Target, a type VII secretion system-associated protein from Nocardia: MWLGGGLSEEEPRGSGTALAGAVMDRSESGTVRQGDWFVLTSPAWEPNESEQSPPPRTIVGRWKIGADGRVGPFEPNPAYLPPDEQSPTDPLDALLHLIHAGDADAGAELVPTLRQSVVEIGCDEHGRPVIDKAPDDVPCVLVVTAHAQKFGPPVQRWLRLVGDELPAVIPPGVDILLNANGRAAFRLRAEALHRDGSATRD

Starting antibody Fv: VH: QVQLVQSGAEVKKPGSSVKVSCKASGYTLSKYLLHWVRQAPGQGLEWMGIIFDLVGYIYYNQRFKGRVTITADESTSTAYMELSSLRSEDTAVYYCARHDKKLKVIVYWGQGTLVTVSS VL: DIVMTQTPLSLSVTPGQPASISCRSSQSLLLSDKTIQLHWYLQKPGQSPQLLIYKASNRASGVPDRFSGSGSGTDFTLKISRVEAEDVGVYYCMQGLTPPSTFGQGTKLEIK

Predicted complex (target, then binder):
């Protein structure tokens, strides 16, 4: 059900609000409207009489609700604190965990979800993506799906962008290393983000 | 019906390479995770790596770092595992194995390929 | 790497009697979707492995109900309520939580 108006039932929107809740193990109460935003909360938090609003560290991220009732890209909360080190930092990281565990459906959702998520690419001081080799010598750019994935050797500058914009900033033949220092590090071919016929689904 | 048919047994000398094929039928190779597992004579199962071609995902067991290359060719519906710099300890039966989409666990196994490394 | 430790490594059972195989992981196998990524395989003599139990306690298709799996966290058990001659082979637990996937050492089940 869309908020912000009487939107008709549509094919699954792939927008990720329902998927994000599911992969972060949230019940229907886990997405809370706050003004012009849908807010995704931690599985470790539930509203109660003394705490009706989620504390900032329990907010996984949010989507902006547009005037037409459609939601924008997912924006991870830099203050989010996962319940433990084994827990995903955000819905994209959750998909990576599932893929590593053999979930092919999570694999099929990775690129659509990435395209509608705010991520950060590692850059030099001039804003140019830094290319490093993965352990198998494949050249990669670094991309993190949330602030909590920014550990290990320092990157001079992180450029914030929607994942759909990644193909425009990544050199040909260079793959994307997602969450390189996290538990679910994942190498994605840059061409998987290329806008072919499947990208026209809206 | 899902079937995984592997190439035949091979005898190799130390220092050479072997490339085992796994021909898939009954499904689209790139849309499913495919594992490689080996078993030395009288020993347990050892996981070698995985490919999920749809998103370009490949992961190698670091125990084999630099020696294992896993590839897939959708046009021939065939996956390959190549092991280089062979040692006598690499004598084993090599299996390809596929996840079931619903159960999300390995269900389908190839018949195995015996690779013997002897001088 | 997650270490999987099976006990016993060998088991000799009179037909009709129960059998129990233990598997311990070096860390929790709980995935973020609350499933337990612990699986059991049976390898009969001369055959490829076959799935017996998935996600700790679910029987694969065609597996008799005398087989059951249980456990949580790091401690898991496969039980056979009444062993039959067709149950001979080597039993492996496997973690599917994170690569590299790892197997226990195997438990060889024989009939007395």
């Amino acid at each position: 059900m869309w908020l912000g108006g009487g939107l008709s039932e549509e094919e699954p929107r792939g927008s990720g609000t329902a998927l994000a809740g599911a992969v972060m193990d949230r019940s229907e109460s886990g997405t809370v409207r706050q003004g012009d935003w849908f807010v995704l909360t931690s599985p470790a938090w539930e509203p109660n009489e003394s705490e009706q609003s989620p504390p900032p560290r329990t907010i996984v991220g949010r989507w902006k609700i547009g005037a037409d009732g459609r939601v924008g890209p997912f924006e991870p909360n830099p203050a989010y604190l996962p319940p433990d080190e084994q827990s995903p930092t955000d819905p994209l990281d959750a998909l990576l965990h599932l893929i590593h565990a053999g979930d092919a459906d999570a694999g099929a959702e990775l690129v659509p979800t990435l395209r509608q998520s705010v991520v950060e690419i590692g850059c030099d001081e001039h804003g140019r993506p830094v290319i490093d080799k993965a352990p198998d010598d494949v050249p990669c750019v670094l991309v993190v799906t949330a602030h909590a994935q920014k550990f290990g050797p320092p990157v001079q500058r992180w450029l914030r962008l929607v994942g759909d914009e990644l193909p425009a900033v990544i050199p040909p033949g260079v793959d994307i290393l997602l969450n390189a220092n996290g538990r679910a590090a994942f190498r994605l071919r840059a061409e998987a983000l290329h806008r072919d016929g499947s990208a026209t689904r809206d | 019906q899902v079937q995984l048919v592997q190439s035949g047994a091979e005898v190799k000398k130390p220092g050479s390479s072997v490339k085992v094929s796994c021909k898939a039928s009954g499904y689209t190779l790139s849309k499913y995770l495919l594992h490689w597992v080996r078993q030395a004579p009288g020993q347990g199962l050892e996981w070698m790596g995985i490919i999920f071609d749809l998103v370009g995902y490949i992961y190698y067991n670091q125990r084999f770092k630099g020696r294992v290359t896993i590839t897939a060719d959708e046009s021939t519906s065939t996956a390959y595992m190549e092991l280089s710099s062979l040692r006598s300890e690499d004598t084993a039966v090599y299996y390809c194995a596929r996840h079931d989409k619903k159960l999300k666990v390995i269900v389908y196994w190839g018949q195995g390929t015996l690779v013997t490394v002897s001088s | 790497d997650i270490v999987m430790t099976q006990t016993p490594l060998s088991l000799s059972v009179t037909p009709g009697q129960p059998a129990s195989i233990s598997c311990r992981s070096s860390q929790s196998l709980l995935l973020s979707d609350k499933t337990i990524q612990l699986h059991w395989y049976l390898q009969k003599p001369g055959q490829s492995p076959q799935l017996l139990i998935y996600k700790a306690s679910n029987r694969a298709s065609g597996v008799p109900d005398r087989f059951s799996g249980s456990g949580s966290g790091t401690d898991f058990t496969l039980k056979i309520s009444r062993v039959e001659a067709e149950d001979v082979g080597v039993y492996y637990c496997m973690q599917g939580l994170t690569p590299p996937s790892t197997f226990g050492q195997g438990t060889k089940l024989e009939i007395k």

The site centered on a largely helical stretch of the target from His97 to Ala108, which included the acidic Asp103 and Asp105. The heavy chain also reached target Phe186, and the light chain reached target Asp25 and Pro88.

Numbering runs sequentially along each chain, not by an antibody scheme. Each trial was compared with its parent, the best design up to that point. All structures and outcomes are model predictions, untested by experiment.

## Trial 1: heavy-chain 55

Heavy-chain Val55Leu lengthened a CDR-H2 side chain that rested on target Phe186. Predicted affinity rose, and the variant became the parent. Leucine additionally reached target Gly107, Leu110 and Leu188, probably covering this hydrophobic patch better than valine.

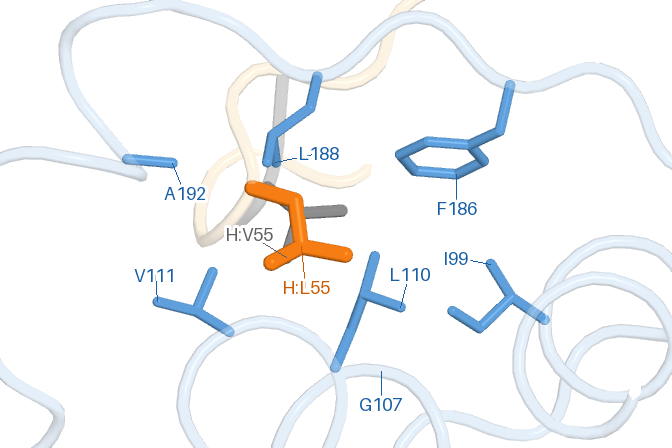
Heavy-chain Val55Leu near target Gly107, Leu110, Phe186 and Leu188, with the old side chain gray, the new one orange and target residues blue. Throughout, dashed lines are the polar contacts of just the one model drawn; the text counts only contacts that most of the models share.

## Trial 2: position 32 of both chains

Heavy-chain Tyr32Ser replaced a CDR-H1 ring that grazed target Ala104, and light-chain Ser32Phe enlarged a CDR-L1 residue against target Pro88. The pair was predicted to bind far better, and both edits were kept.

The serine made no lasting contact, while the phenylalanine lay against target Ser27, Pro88, Ala94, His97 and Leu98, as its neighbors gave up Leu98. Burial of the ring plausibly drove the gain, though neither edit was tried alone.

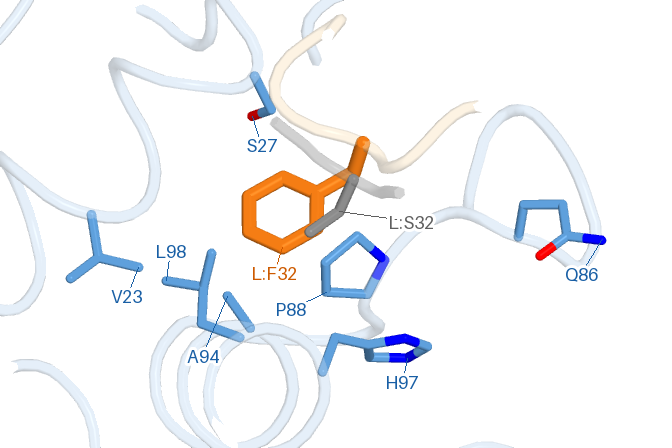
Light-chain Ser32Phe among target Ser27, Pro88, Ala94, His97 and Leu98.

## Trial 3: heavy-chain 55 and 57

Heavy-chain Leu55Met and Tyr57Arg changed the leucine on the hydrophobic patch and a tyrosine that touched target Phe186 and hydrogen-bonded to His100. Predicted affinity fell sharply, so the parent stayed. Methionine met only target Val111. Arginine retained Phe186 and bonded to the backbone of target Arg187, but sat near its positive charge. Lost packing and repulsion may both have contributed.

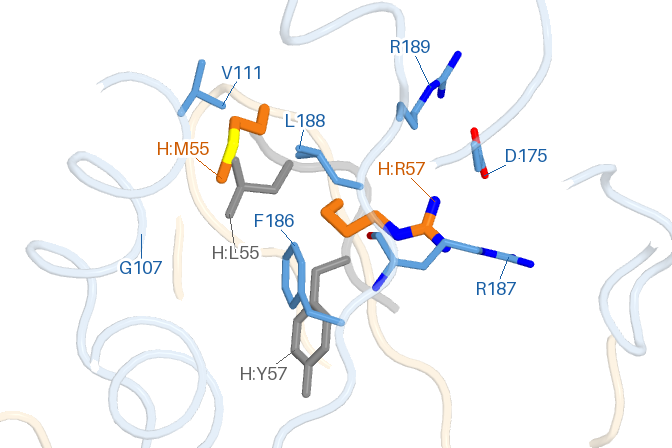
Heavy-chain Leu55Met and Tyr57Arg near target Val111, Phe186 and Arg187.

## Trial 4: heavy-chain 57 and 99

Heavy-chain Tyr57Phe removed the hydroxyl from the tyrosine bonded to target His100, and heavy-chain His99Gln changed a CDR-H3 residue on target Gly102. Predicted binding was about the same, and neither was kept. Phenylalanine lost His100 but held Phe186, while glutamine hydrogen-bonded to the Gly102 backbone. Either the lost bond mattered little or the new one offset it.

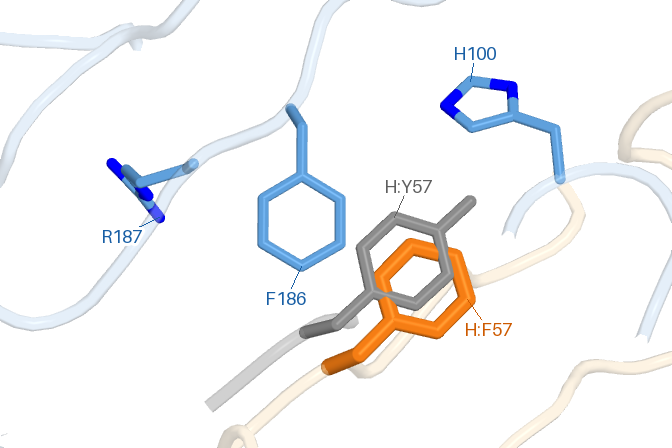
Heavy-chain Tyr57Phe beside target His100, Phe186 and Arg187.

## Trial 5: heavy-chain 33 and 53

Heavy-chain Leu33Lys and Asp53Glu replaced a leucine against target Gly102 and Ala104 and an aspartate salt-bridged to target Arg189. The pair was computed to be strongly unfavorable and was dropped. Lysine bonded to the backbone of target Ile99 but left Ala104, and glutamate merely brushed target Arg195. Likely costs were the broken salt bridge and a charge placed on a nonpolar surface.

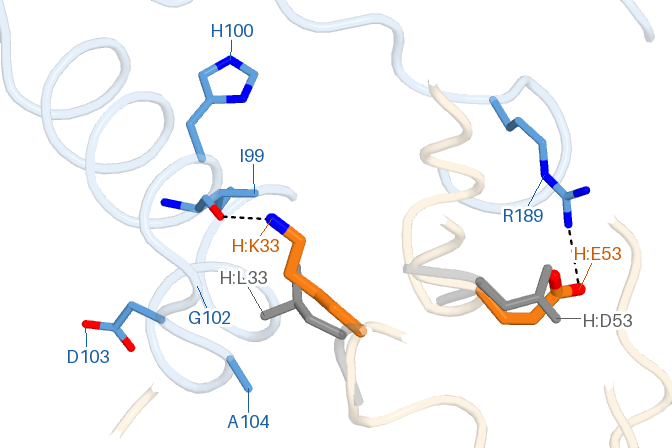
Heavy-chain Leu33Lys and Asp53Glu with target Ile99, Gly102, Ala104 and Arg189.

## Trial 6: heavy-chain 55 and light-chain 32

Heavy-chain Leu55Asn and light-chain Phe32His put polar groups where leucine had covered the hydrophobic patch and phenylalanine had met target Pro88, Ala94 and Leu98. The variant outperformed the parent in silico and replaced it.

Histidine kept those three contacts, added target Met24 and hydrogen-bonded to the Val23 backbone. Asparagine only skimmed target Arg189 and Glu191, but the binder shifted. Heavy-chain Tyr57 now covered the patch, heavy-chain Ile50 reached target Phe186, and heavy-chain Gly56 formed a backbone hydrogen bond with target Arg189. The benefit may have come from this rearrangement.

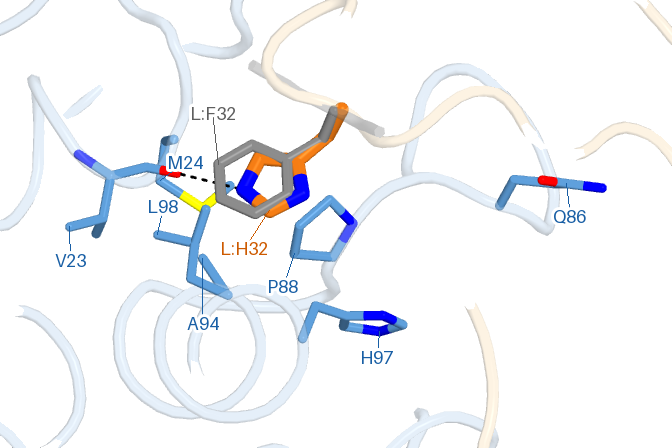
Light-chain Phe32His among target Val23, Met24, Pro88, Ala94 and Leu98.

## Trial 7: light-chain 33 and 96

Light-chain Asp33Val and Gly96Gln altered an aspartate on target Leu98 and a CDR-L3 glycine lightly touching target His100 and Ala101. Predicted affinity hardly moved, and the parent stayed. Valine contacted target Asp25 and Leu98, while glutamine bonded to the His100 backbone and leaned on Ala101. These added contacts brought no evident benefit.

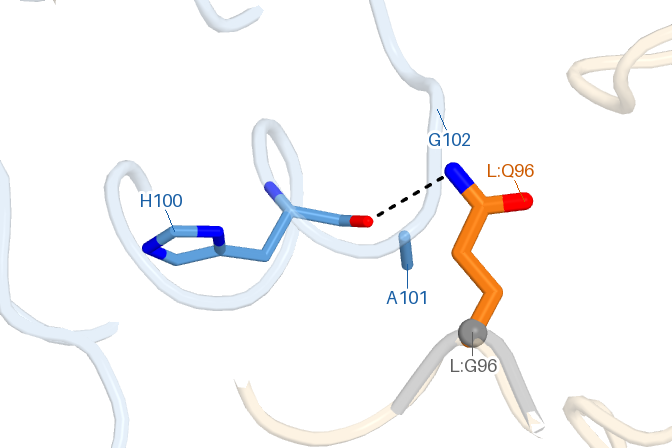
Light-chain Gly96Gln beside target His100, Ala101 and Gly102.

## Trial 8: heavy-chain 56

Heavy-chain Gly56Asp added a side chain to the residue whose backbone paired with target Arg189. The edit was computed to be roughly neutral and was not kept. Aspartate preserved that bond, touched target Ala192 and formed a salt bridge with Arg195. However, heavy-chain Phe52 and Tyr57 lost target Ala108 and Gly107 respectively, perhaps canceling the gain.

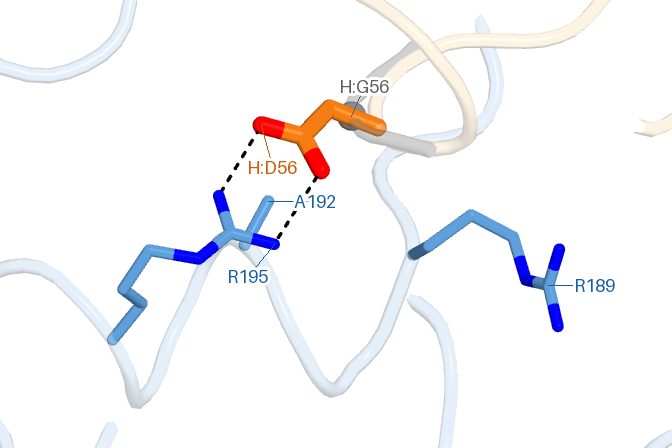
Heavy-chain Gly56Asp with target Arg189, Ala192 and Arg195.

## Trial 9: heavy-chain 55

Heavy-chain Asn55Leu put leucine back where asparagine skimmed target Arg189 and Glu191. It was predicted to bind worse, so asparagine stayed. Leucine returned to the patch, but the binder shifted, undoing the contacts that heavy-chain Ile50 and Gly56 had gained. Although leucine had beaten valine, asparagine apparently allowed a better fit for the whole loop, at least alongside light-chain His32.

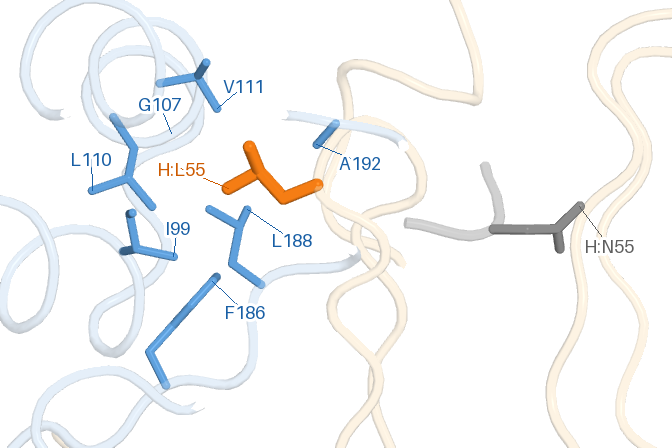
Heavy-chain Asn55Leu near target Gly107, Phe186 and Leu188, with the old binder laid onto the new pose.

## Trial 10: heavy-chain 52 and 57

Heavy-chain Phe52Leu and Tyr57Leu removed two rings. The first lay along target Ala104, Gly107 and Ala108; the second covered the patch and bonded to the backbone of target Gly107 and Val111. The variant roughly matched the parent in silico and was not adopted. Heavy-chain Leu52 retained only Gly107, while Leu57 contacted target Ile99, Leu110, Phe186 and Leu188. Hydrophobic coverage may therefore have mattered more than aromaticity.

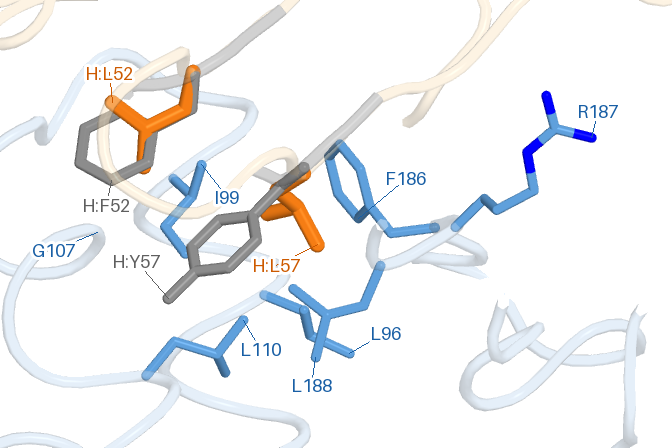
Heavy-chain Phe52Leu and Tyr57Leu with target Ile99, Gly107, Leu110, Phe186 and Leu188.

## Trial 11: light-chain 37

Light-chain Gln37Leu made a residue against target Ala101 nonpolar. By the model, the variant was much less likely to bind, and it was discarded. Leucine still touched Ala101, so local contacts did not explain the result. CDR-H2 contacts rearranged, hinting that the glutamine helped position the binder.

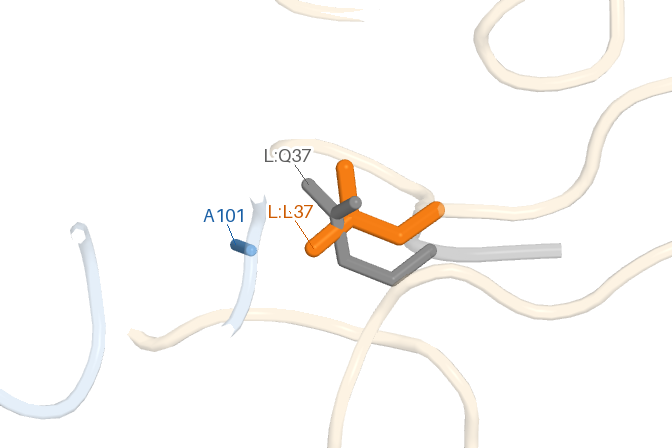
Light-chain Gln37Leu beside target Ala101.

## Trial 12: heavy-chain 101 and 104

Heavy-chain Lys101Ala and Lys104Ser replaced CDR-H3 lysines salt-bridged to target Asp105 and Asp103, respectively. Predicted affinity fell steeply, and the lysines stayed. Alanine had no stable contact, and serine touched only target Gly102. Lost charge pairing was the likely cause, though each lysine's share was unresolved.

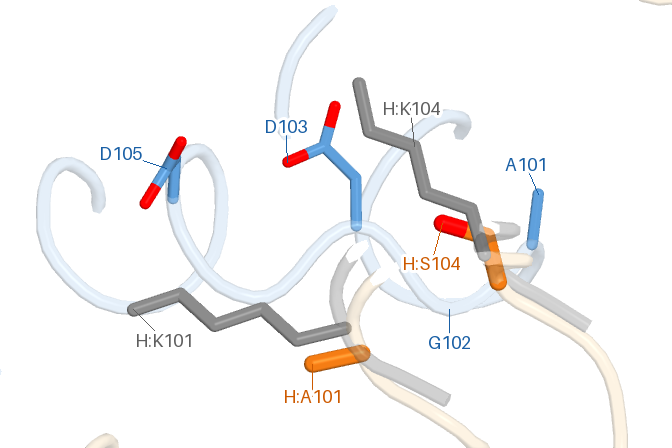
Heavy-chain Lys101Ala and Lys104Ser near target Gly102, Asp103 and Asp105.

## Trial 13: heavy-chain 57 and light-chain 99

Heavy-chain Tyr57Phe removed the hydroxyl now bonded to the target's helical backbone, and light-chain Pro99Tyr replaced a CDR-L3 proline on target His100. The pair greatly underperformed in silico and was dropped.

Phenylalanine touched only target Ile99 and Phe186, while the new tyrosine residue hydrogen-bonded with target Ile99 and His100. The heavy-chain hydroxyl may have mattered more in this pose than in trial 4, or replacing proline may have disturbed the fit.

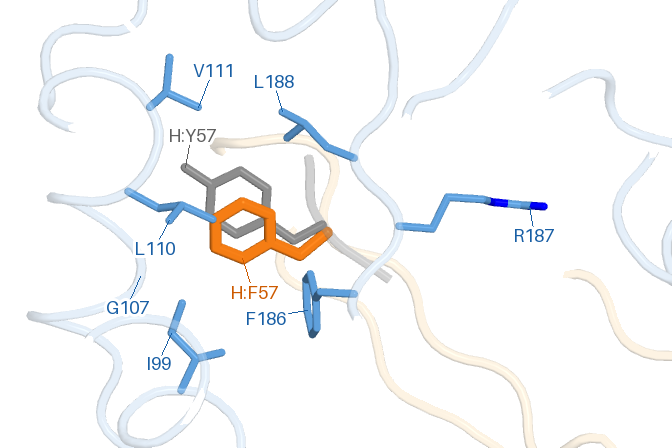
Heavy-chain Tyr57Phe with target Ile99, Gly107, Val111 and Phe186.

## Trial 14: light-chain 33 and 98

Light-chain Asp33Leu and Thr98Asn changed the aspartate on target Leu98 and a threonine grazing target Arg183. The variant was predicted to bind far worse and was set aside. It could not be placed reliably on the target, so contacts offered no explanation.

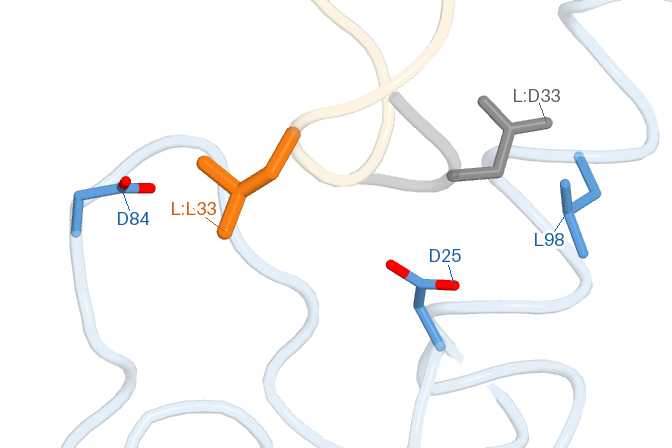
Light-chain Asp33Leu near target Asp25, Asp84 and Leu98, with the variant laid onto the parent's pose.

## Trial 15: heavy-chain 50 and 57

Heavy-chain Ile50Leu and Tyr57His altered the isoleucine on target Phe186 and the tyrosine spanning the patch. Together they were computed to be highly unfavorable, and neither was kept. Leucine made no persistent contact, histidine held only Phe186, and backbone bonds to target Arg187 and Arg189 disappeared. A smaller, more polar ring probably suited the patch poorly, though the leucine could also have contributed.

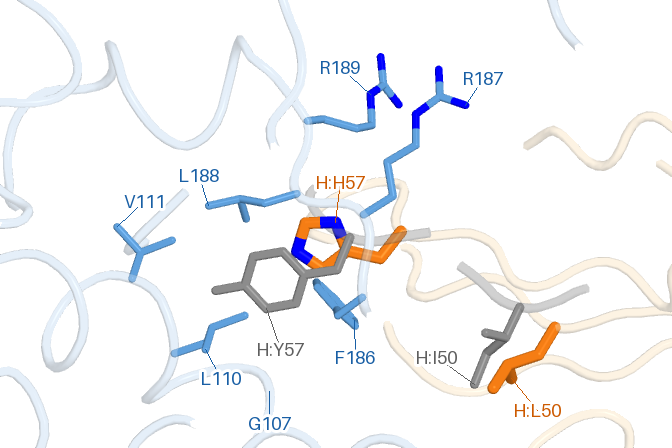
Heavy-chain Ile50Leu and Tyr57His with target Leu110, Phe186, Arg187, Leu188 and Arg189.

## Trial 16: heavy-chain 55 and 99

Heavy-chain Asn55Ser and His99Gln changed the asparagine near target Arg189 and Glu191 and the histidine on target Gly102. The model rated binding much less likely, and the parent stayed. No dependable binding geometry emerged. Because the glutamine had been tolerated in trial 4, serine was the likelier cause, although that trial had a different parent and partner edit.

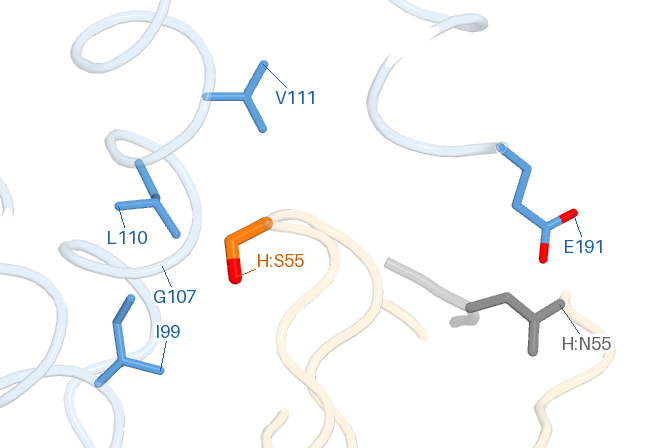
Heavy-chain Asn55Ser near target Gly107, Val111 and Glu191, with the variant laid onto the parent's pose.

## The best design and what the predictions favor

The best design came from trial 6: VH: QVQLVQSGAEVKKPGSSVKVSCKASGYTLSKSLLHWVRQAPGQGLEWMGIIFDLNGYIYYNQRFKGRVTITADESTSTAYMELSSLRSEDTAVYYCARHDKKLKVIVYWGQGTLVTVSS VL: DIVMTQTPLSLSVTPGQPASISCRSSQSLLLHDKTIQLHWYLQKPGQSPQLLIYKASNRASGVPDRFSGSGSGTDFTLKISRVEAEDVGVYYCMQGLTPPSTFGQGTKLEIK

It carried heavy-chain Tyr32Ser and Val55Asn and light-chain Ser32His, and was predicted to bind far better than the start, with a confidently modelled interface.

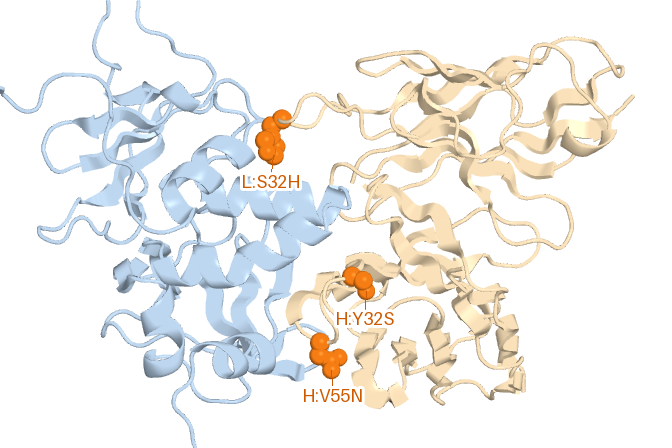
The final complex, with the target pale blue, the binder pale orange and side chains that differ from the start as orange spheres.

The predictions favored broad hydrophobic coverage of target Leu110, Phe186 and Leu188 from heavy-chain 57, by tyrosine or, alongside heavy-chain Leu52, by leucine. They preferred asparagine at heavy-chain 55, with heavy-chain Ile50 on target Phe186 and the backbones of heavy-chain Gly56 and Ile58 paired with target Arg189 and Arg187. Elsewhere they favored a ring at light-chain 32, lysines at heavy-chain 101 and 104 facing the target's aspartates, leucine at heavy-chain 33 and glutamine at light-chain 37.

They argued directly against leucine at light-chain 37. Paired edits also cautioned against arginine or histidine at heavy-chain 57, lysine at heavy-chain 33, tyrosine at light-chain 99 and removing both of those CDR-H3 lysines.